Student: How can a small protein grip a surface where charged side chains crowd around a few aromatic and aliphatic ones? That is the problem on this DUF2511 domain-containing protein.

The target sequence: MKRKLFLALLLTISFGASSAEKTQDLDGAKFGKDWPLTFEKAKISCVNRAYAFVYDIKTDDRYPLNGMARDAVKSGKMEGSNLDDVWKDNPDYEGVKISISPLIDAATELCN

The starting 64-residue minibinder: EPRDYYLDVEVVRLKNGNWRVRFLDLERADIEAEDLEEAKELAEEVAEENGYPGYRLVMSRKAA

Predicted starting complex, target first:
Amino acid sequence: MKRKLFLALLLTISFGASSAEKTQDLDGAKFGKDWPLTFEKAKISCVNRAYAFVYDIKTDDRYPLNGMARDAVKSGKMEGSNLDDVWKDNPDYEGVKISISPLIDAATELCN
Amino acid sequence: EPRDYYLDVEVVRLKNGNWRVRFLDLERADIEAEDLEEAKELAEEVAEENGYPGYRLVMSRKAA
């Protein structure tokens, strides 16, 4: 009786710990010229239902996508590299970056 | 401490000739502007109100 109840309580605690980050793989080759990053194999994530990130799958480097994640990385609250280092210029418009809205939208869907 | 990075603002030309303005760094609804100049004026105002040094435009690639 007590051992079974302990196992159930431990499993419940484990559920809470596993809900912090949700991820999904993306293949930049499928986006063609609209792909905004310098690396093609990516993993988007949502951390704590609010912070959107993208990983380079090959290096495991993490880049913030939304303002909350950017502020957290800049302040040292969360780990991440500078998105501008991997964010492509838009060749159609001088001084403009290629939209990352598809990545933000996909990552924020994971925040649900 | 003020931000040292620009507000990223996506602008999309709509079929009706207006522009959809999305603030990528902020949790706020998209706005519709009547032309690109109005979109830029809104972007500058939002950047200033939120402590950004300015704004930067972000756009999808042009169709072929």
């Amino acid at each position: 009786m007590k051992r079974k109840l302990f196992l159930a309580l431990l499993l419940t605690i484990s559920f809470g710990a596993s809900s912090a980050e949700k991820t999904q793989d993306l293949d930049g080759a499928k986006f063609g010229k609209d792909w905004p990053l310098t690396f093609e194999k990516a993993k988007i994530s949502c951390v704590n239902r609010a912070y959107a990130f993208v990983y380079d799958i090959k290096t495991d480097d993490r880049y913030p996508l939304n303002g909350m994640a950017r502020d957290a990385v800049k302040s040292g609250k969360m780990e991440g590299s500078n998105l501008d280092d991997v964010w492509k210029d838009n060749p159609d418009y001088e001084g403009v970056k290629i939209s990352i809205s598809p990545l933000i939208d996909a990552a924020t869907e994971l925040c649900n | 401490e003020p931000r040292d990075y620009y507000l990223d603002v996506e602008v999309v030309r709509l079929k009706n000739g207006n522009w959809r303005v999305r603030f990528l760094d902020l949790e706020r609804a998209d706005i519709e502007a009547e032309d690109l100049e109005e979109a830029k004026e809104l972007a500058e105002e939002v950047a200033e109100e939120n402590g950004y040094p300015g704004y930067r435009l972000v756009m999808s690639r042009k169709a072929a």

Tutor: It must balance pairing charges against covering nonpolar surface. All structures and binding changes here come from a computer model judging predicted interfaces, not from measurement.

Student: What do D8E and R61H do to the starting binder?

Tutor: They bring a large predicted loss. Binder E8 keeps the salt bridge to target R70, but H61 loses arginine's contacts with target D92 and I98, and binder K62 leaves target D92 and Y93. That loosened loop is the likelier cause.

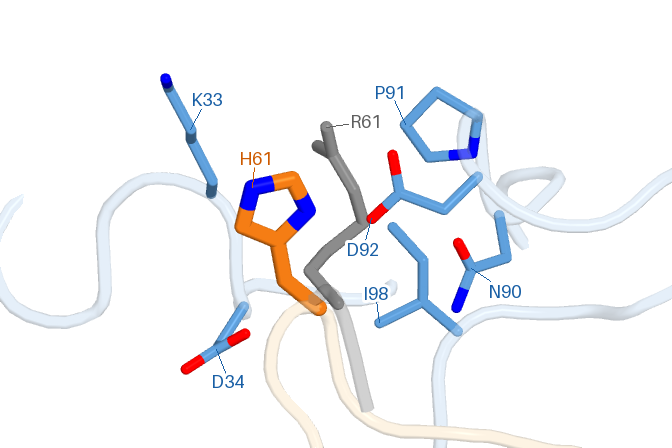
Binder edit R61H near target K33, D34 and D92, with the old side chain gray, the new one orange and target residues blue. These views use one predicted model apiece and draw its polar contacts as dashes; the text counts only contacts that most of the models share.

Student: And Y5F, R22E and S60Q?

Tutor: That design ranks lower. Binder loop residue 5 loses its hydrogen bond to target D71, strand residue 22 its salt bridge to target D105, and loop residue 60 its backbone hydrogen bond to target N90. Any could contribute.

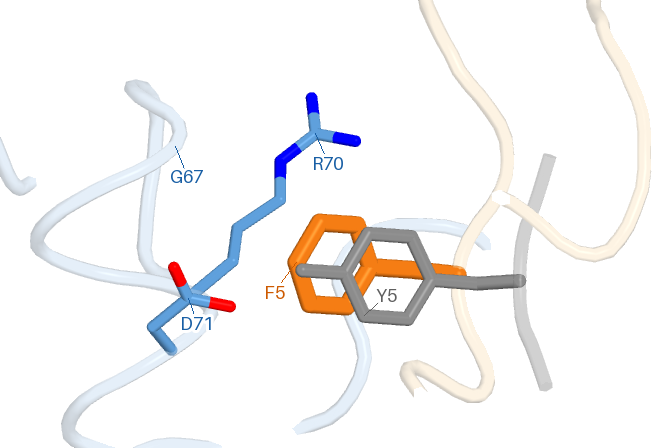
Y5F beside target G67, R70 and D71.

Student: What about D4L, R22L and K62A?

Tutor: Together they are predicted to be deleterious. In the binder's opening loop, L4 trades a salt bridge with target K74 for contact with K74 and S75. Binder L22 loses target D105, while A62 leaves target D92 and Y93 for a backbone hydrogen bond to D34. The new contacts apparently fail to compensate.

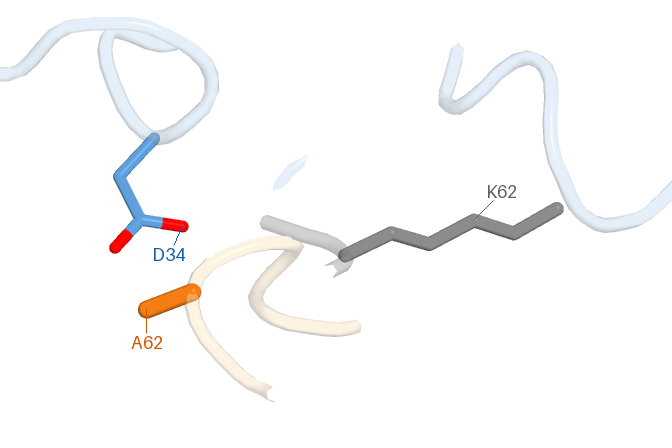
K62A near target D34, with the old binder laid onto the new pose.

Student: D8L alone?

Tutor: It comes out behind in the prediction. Leucine on the binder's first strand still touches target W87 but cannot pair with R70, and binder D25 loses its R70 bridge too. In this setting, leaving that arginine unpaired seems costly.

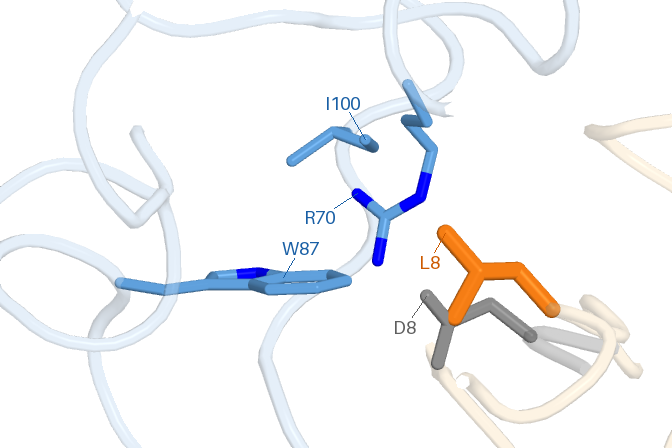
D8L among target R70, W87 and I100.

Student: How do D4S and L57H fare?

Tutor: They rank far lower, and the model cannot place the binder reliably. Binder D4 pairs with target K74 in the running best, while L57, on the fourth strand, only grazes target G95, V96 and K97. Those contacts don't explain so large a drop.

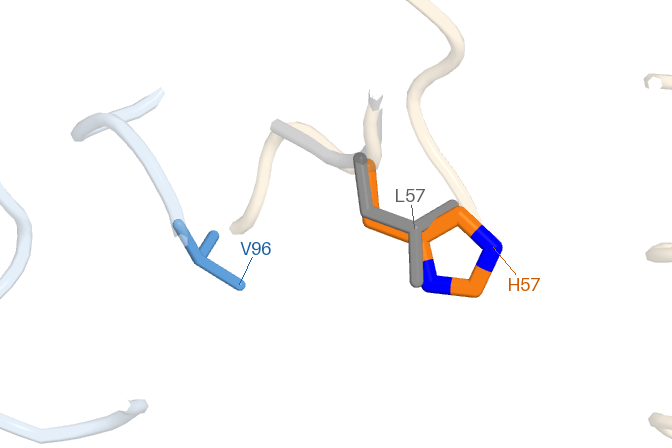
L57H near target V96.

Student: L24F with D25E?

Tutor: The pair is predicted to be neutral. In this binder loop, F24 extends leucine's contact with target I104 to I100 and S101, and E25 preserves the bridge to target R70. Binder R61 loses target D34, perhaps offsetting the added contact.

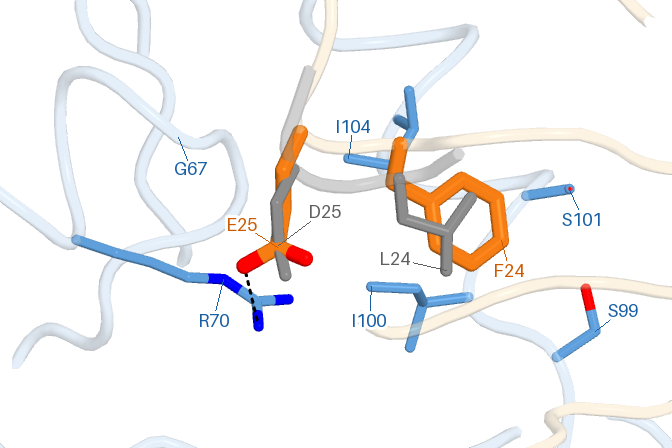
L24F and D25E near target G67, R70, I100 and I104.

Student: What follows from L57N, M59Q and S60E?

Tutor: A large predicted loss, with no dependable placement. In the running best, binder M59 lies against target Y93 and V96, its backbone bonded to K97 and S99, and S60 bonds to target N90. Making this stretch more polar may disrupt that strand-like pairing.

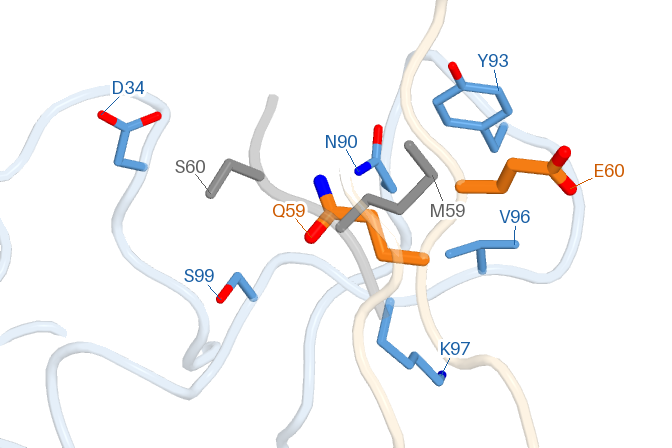
M59Q and S60E near target N90, Y93 and V96.

Student: V58Q and M59V?

Tutor: This variant is expected to be a much weaker binder, and its position is uncertain. Binder V58, on the fourth strand, normally rests against target W87, K97 and S99. A polar amide may suit that spot poorly, or branched valine at 59 may crowd the paired backbones.

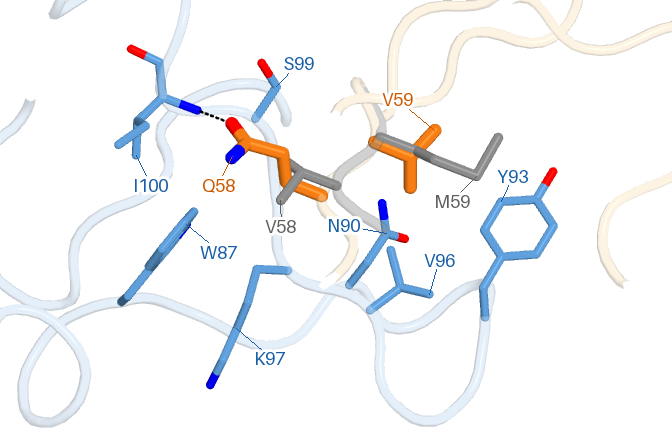
V58Q and M59V near target W87, Y93, K97 and S99.

Student: R61V by itself?

Tutor: It ranks lower. Valine still touches target K33, P91 and I98 but loses the salt bridge to D92. Arginine's reach and charge seem worth having, despite the nearby positive charge of target K33.

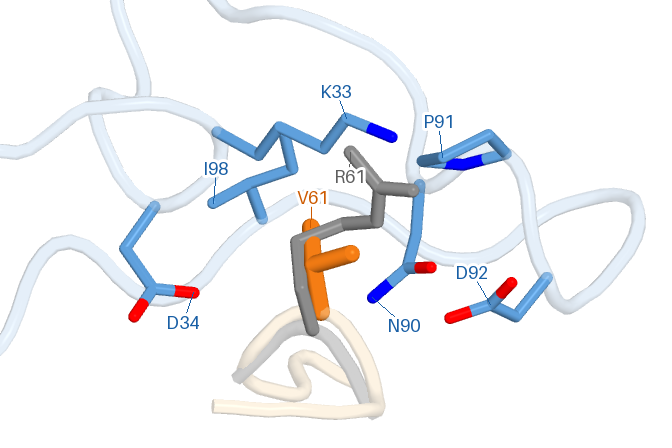
R61V near target K33, P91, D92 and I98.

Student: And R3H with R61K?

Tutor: They fall far behind in the prediction, leaving no trustworthy arrangement. The replaced binder arginines pair with target D71 and D92, respectively. Histidine is mostly uncharged, and lysine lacks arginine's broad hydrogen-bonding tip; either could matter.

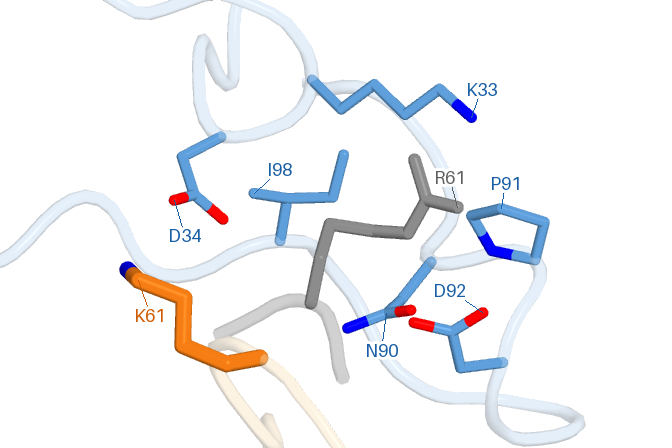
R61K near target K33, D34 and D92, with the variant laid onto the earlier design's pose.

Student: What does V58M do?

Tutor: It is predicted to be beneficial and becomes the running best. Methionine keeps valine's contacts with target W87, K97 and S99 and also reaches I100. A longer nonpolar chain probably fills this spot better, even though the binder's R22 and D25 lose their salt bridges.

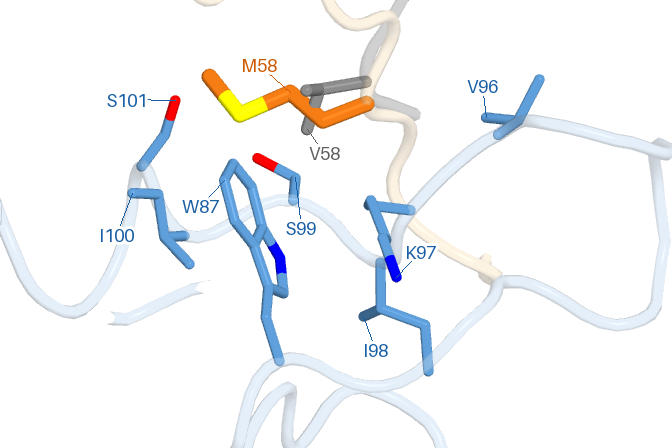
V58M among target W87, K97, S99 and I100.

Student: On that background, Y5H?

Tutor: It gives a predicted loss. Histidine still touches target R70 and hydrogen-bonds to D71, but loses tyrosine's broader contact with D71 and its bond to the backbone of target G67. The smaller, polar ring may cover this helix less well.

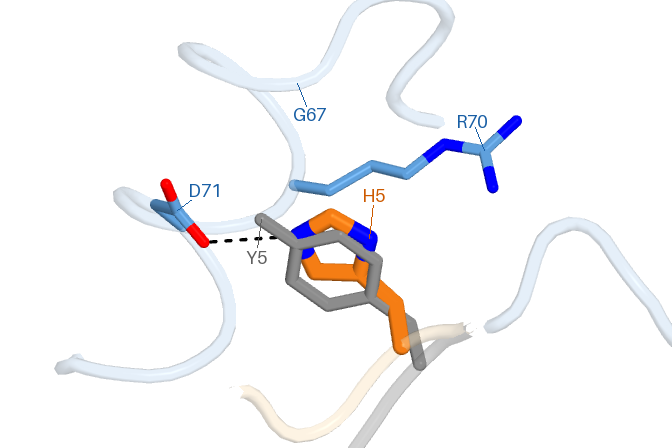
Y5H beside target G67, R70 and D71.

Student: D4N, R56Q and M59A?

Tutor: They come out ahead in the prediction, and all carry forward. Binder N4 touches target K74 without a salt bridge. Q56, on the fourth strand, stays against target W87 and K97, exchanging a bridge to D84 for a hydrogen bond to G95's backbone. Binder A59 loses target V96 but keeps Y93 and the backbone pairing, so methionine appears dispensable there. No edit can take sole credit.

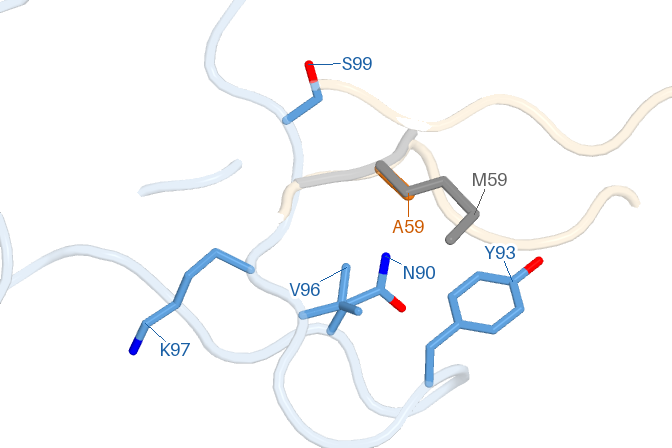
M59A near target Y93, V96, K97 and S99.

Student: D8E with S60H?

Tutor: The ranking is essentially unchanged, so neither is kept. Binder E8 retains target R70 and W87, while H60 keeps the backbone bond to target N90 and adds contact with S99 and P102. This tolerance points toward R61H as the trouble in the first step, although the background differs.

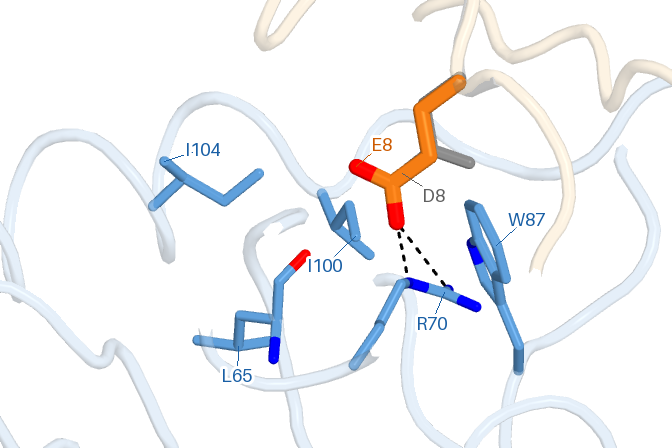
D8E near target R70, W87 and I100.

Student: Y5F on its own?

Tutor: It is predicted to be neutral, and tyrosine stays. Both rings lie against target G67, R70 and D71. The hydroxyl makes no bond to the target in this running best, which may be why removing it matters little.

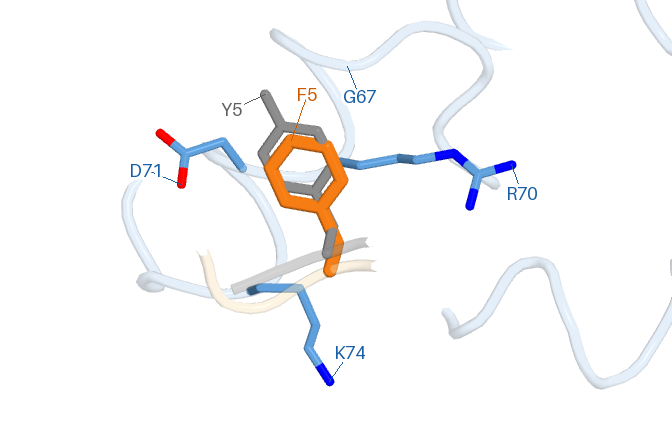
Y5F beside target G67, R70, D71 and K74.

Student: What about L36K?

Tutor: It is expected to be a far weaker binder. Leucine on the binder's first helix rests against target Y93; lysine gives that up and bonds to the backbone of target E94. Binder S60 and R61 also shed contacts. Nonpolar cover for Y93 probably helps seat this region.

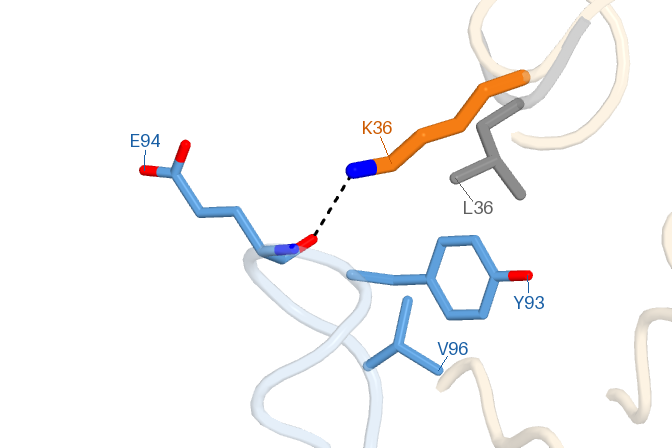
L36K near target Y93, E94 and V96.

Student: N4L together with D8L?

Tutor: The pair yields a predicted gain and becomes the running best. Binder L4 adds contact with target S75 and a backbone bond to D71. L8 surrenders the salt bridge but nestles against target R70, W87 and I100, while binder Y5 and Y6 gain hydrogen bonds to target D84. Both leucines appeared in losing designs earlier, so their value seems to depend on context.

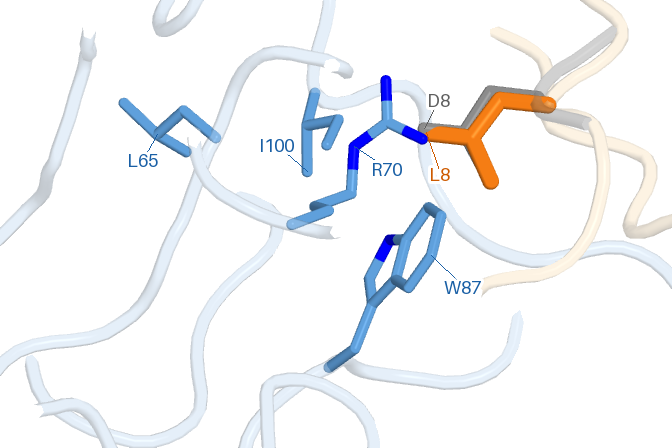
D8L among target L65, R70, W87 and I100.

Student: M58R, A59L and R61P?

Tutor: They rank much lower, with no credible docking. Arginine puts charge where binder M58 meets target W87 and I100, leucine adds bulk at the backbone pairing, and proline removes the bridge to target D92. Their effects cannot be separated.

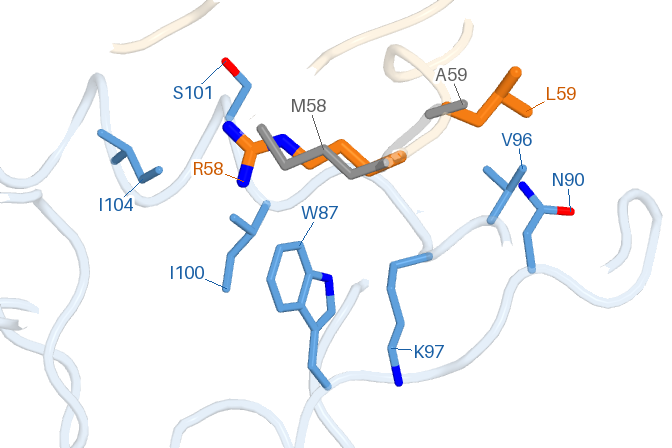
M58R and A59L near target W87, V96, K97 and I100.

Student: Which design is best overall?

Tutor: The one carrying D4L, D8L, R56Q, V58M and M59A. It ranks far above the start, with a confidently predicted interface.

Its sequence: EPRLYYLLVEVVRLKNGNWRVRFLDLERADIEAEDLEEAKELAEEVAEENGYPGYQLMASRKAA

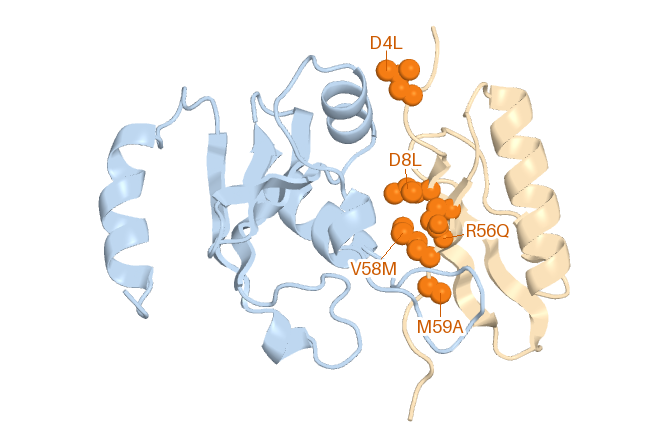
The final complex, with the target pale blue, the binder pale orange and side chains that differ from the start as orange spheres.

Student: So what does this target want?

Tutor: The predictions favor a binder whose residues 57 to 59 pair backbones with target K97 and S99, with a long nonpolar side chain at 58 reaching target W87 and I100. Alanine suffices at 59. They also favor arginine at 61 for target D92, leucine at 36 for target Y93, and tyrosine or phenylalanine at 5 against target R70. Leucines at 4 and 8 are favored together, alongside binder Q56, M58 and A59, with D25 pairing with target R70.

They argue against lysine at 36, histidine at 5, shortening R61, and leaving target R70 without an acidic partner. Polar replacements at 57 to 59 also look risky, though those appear only in combination with other edits.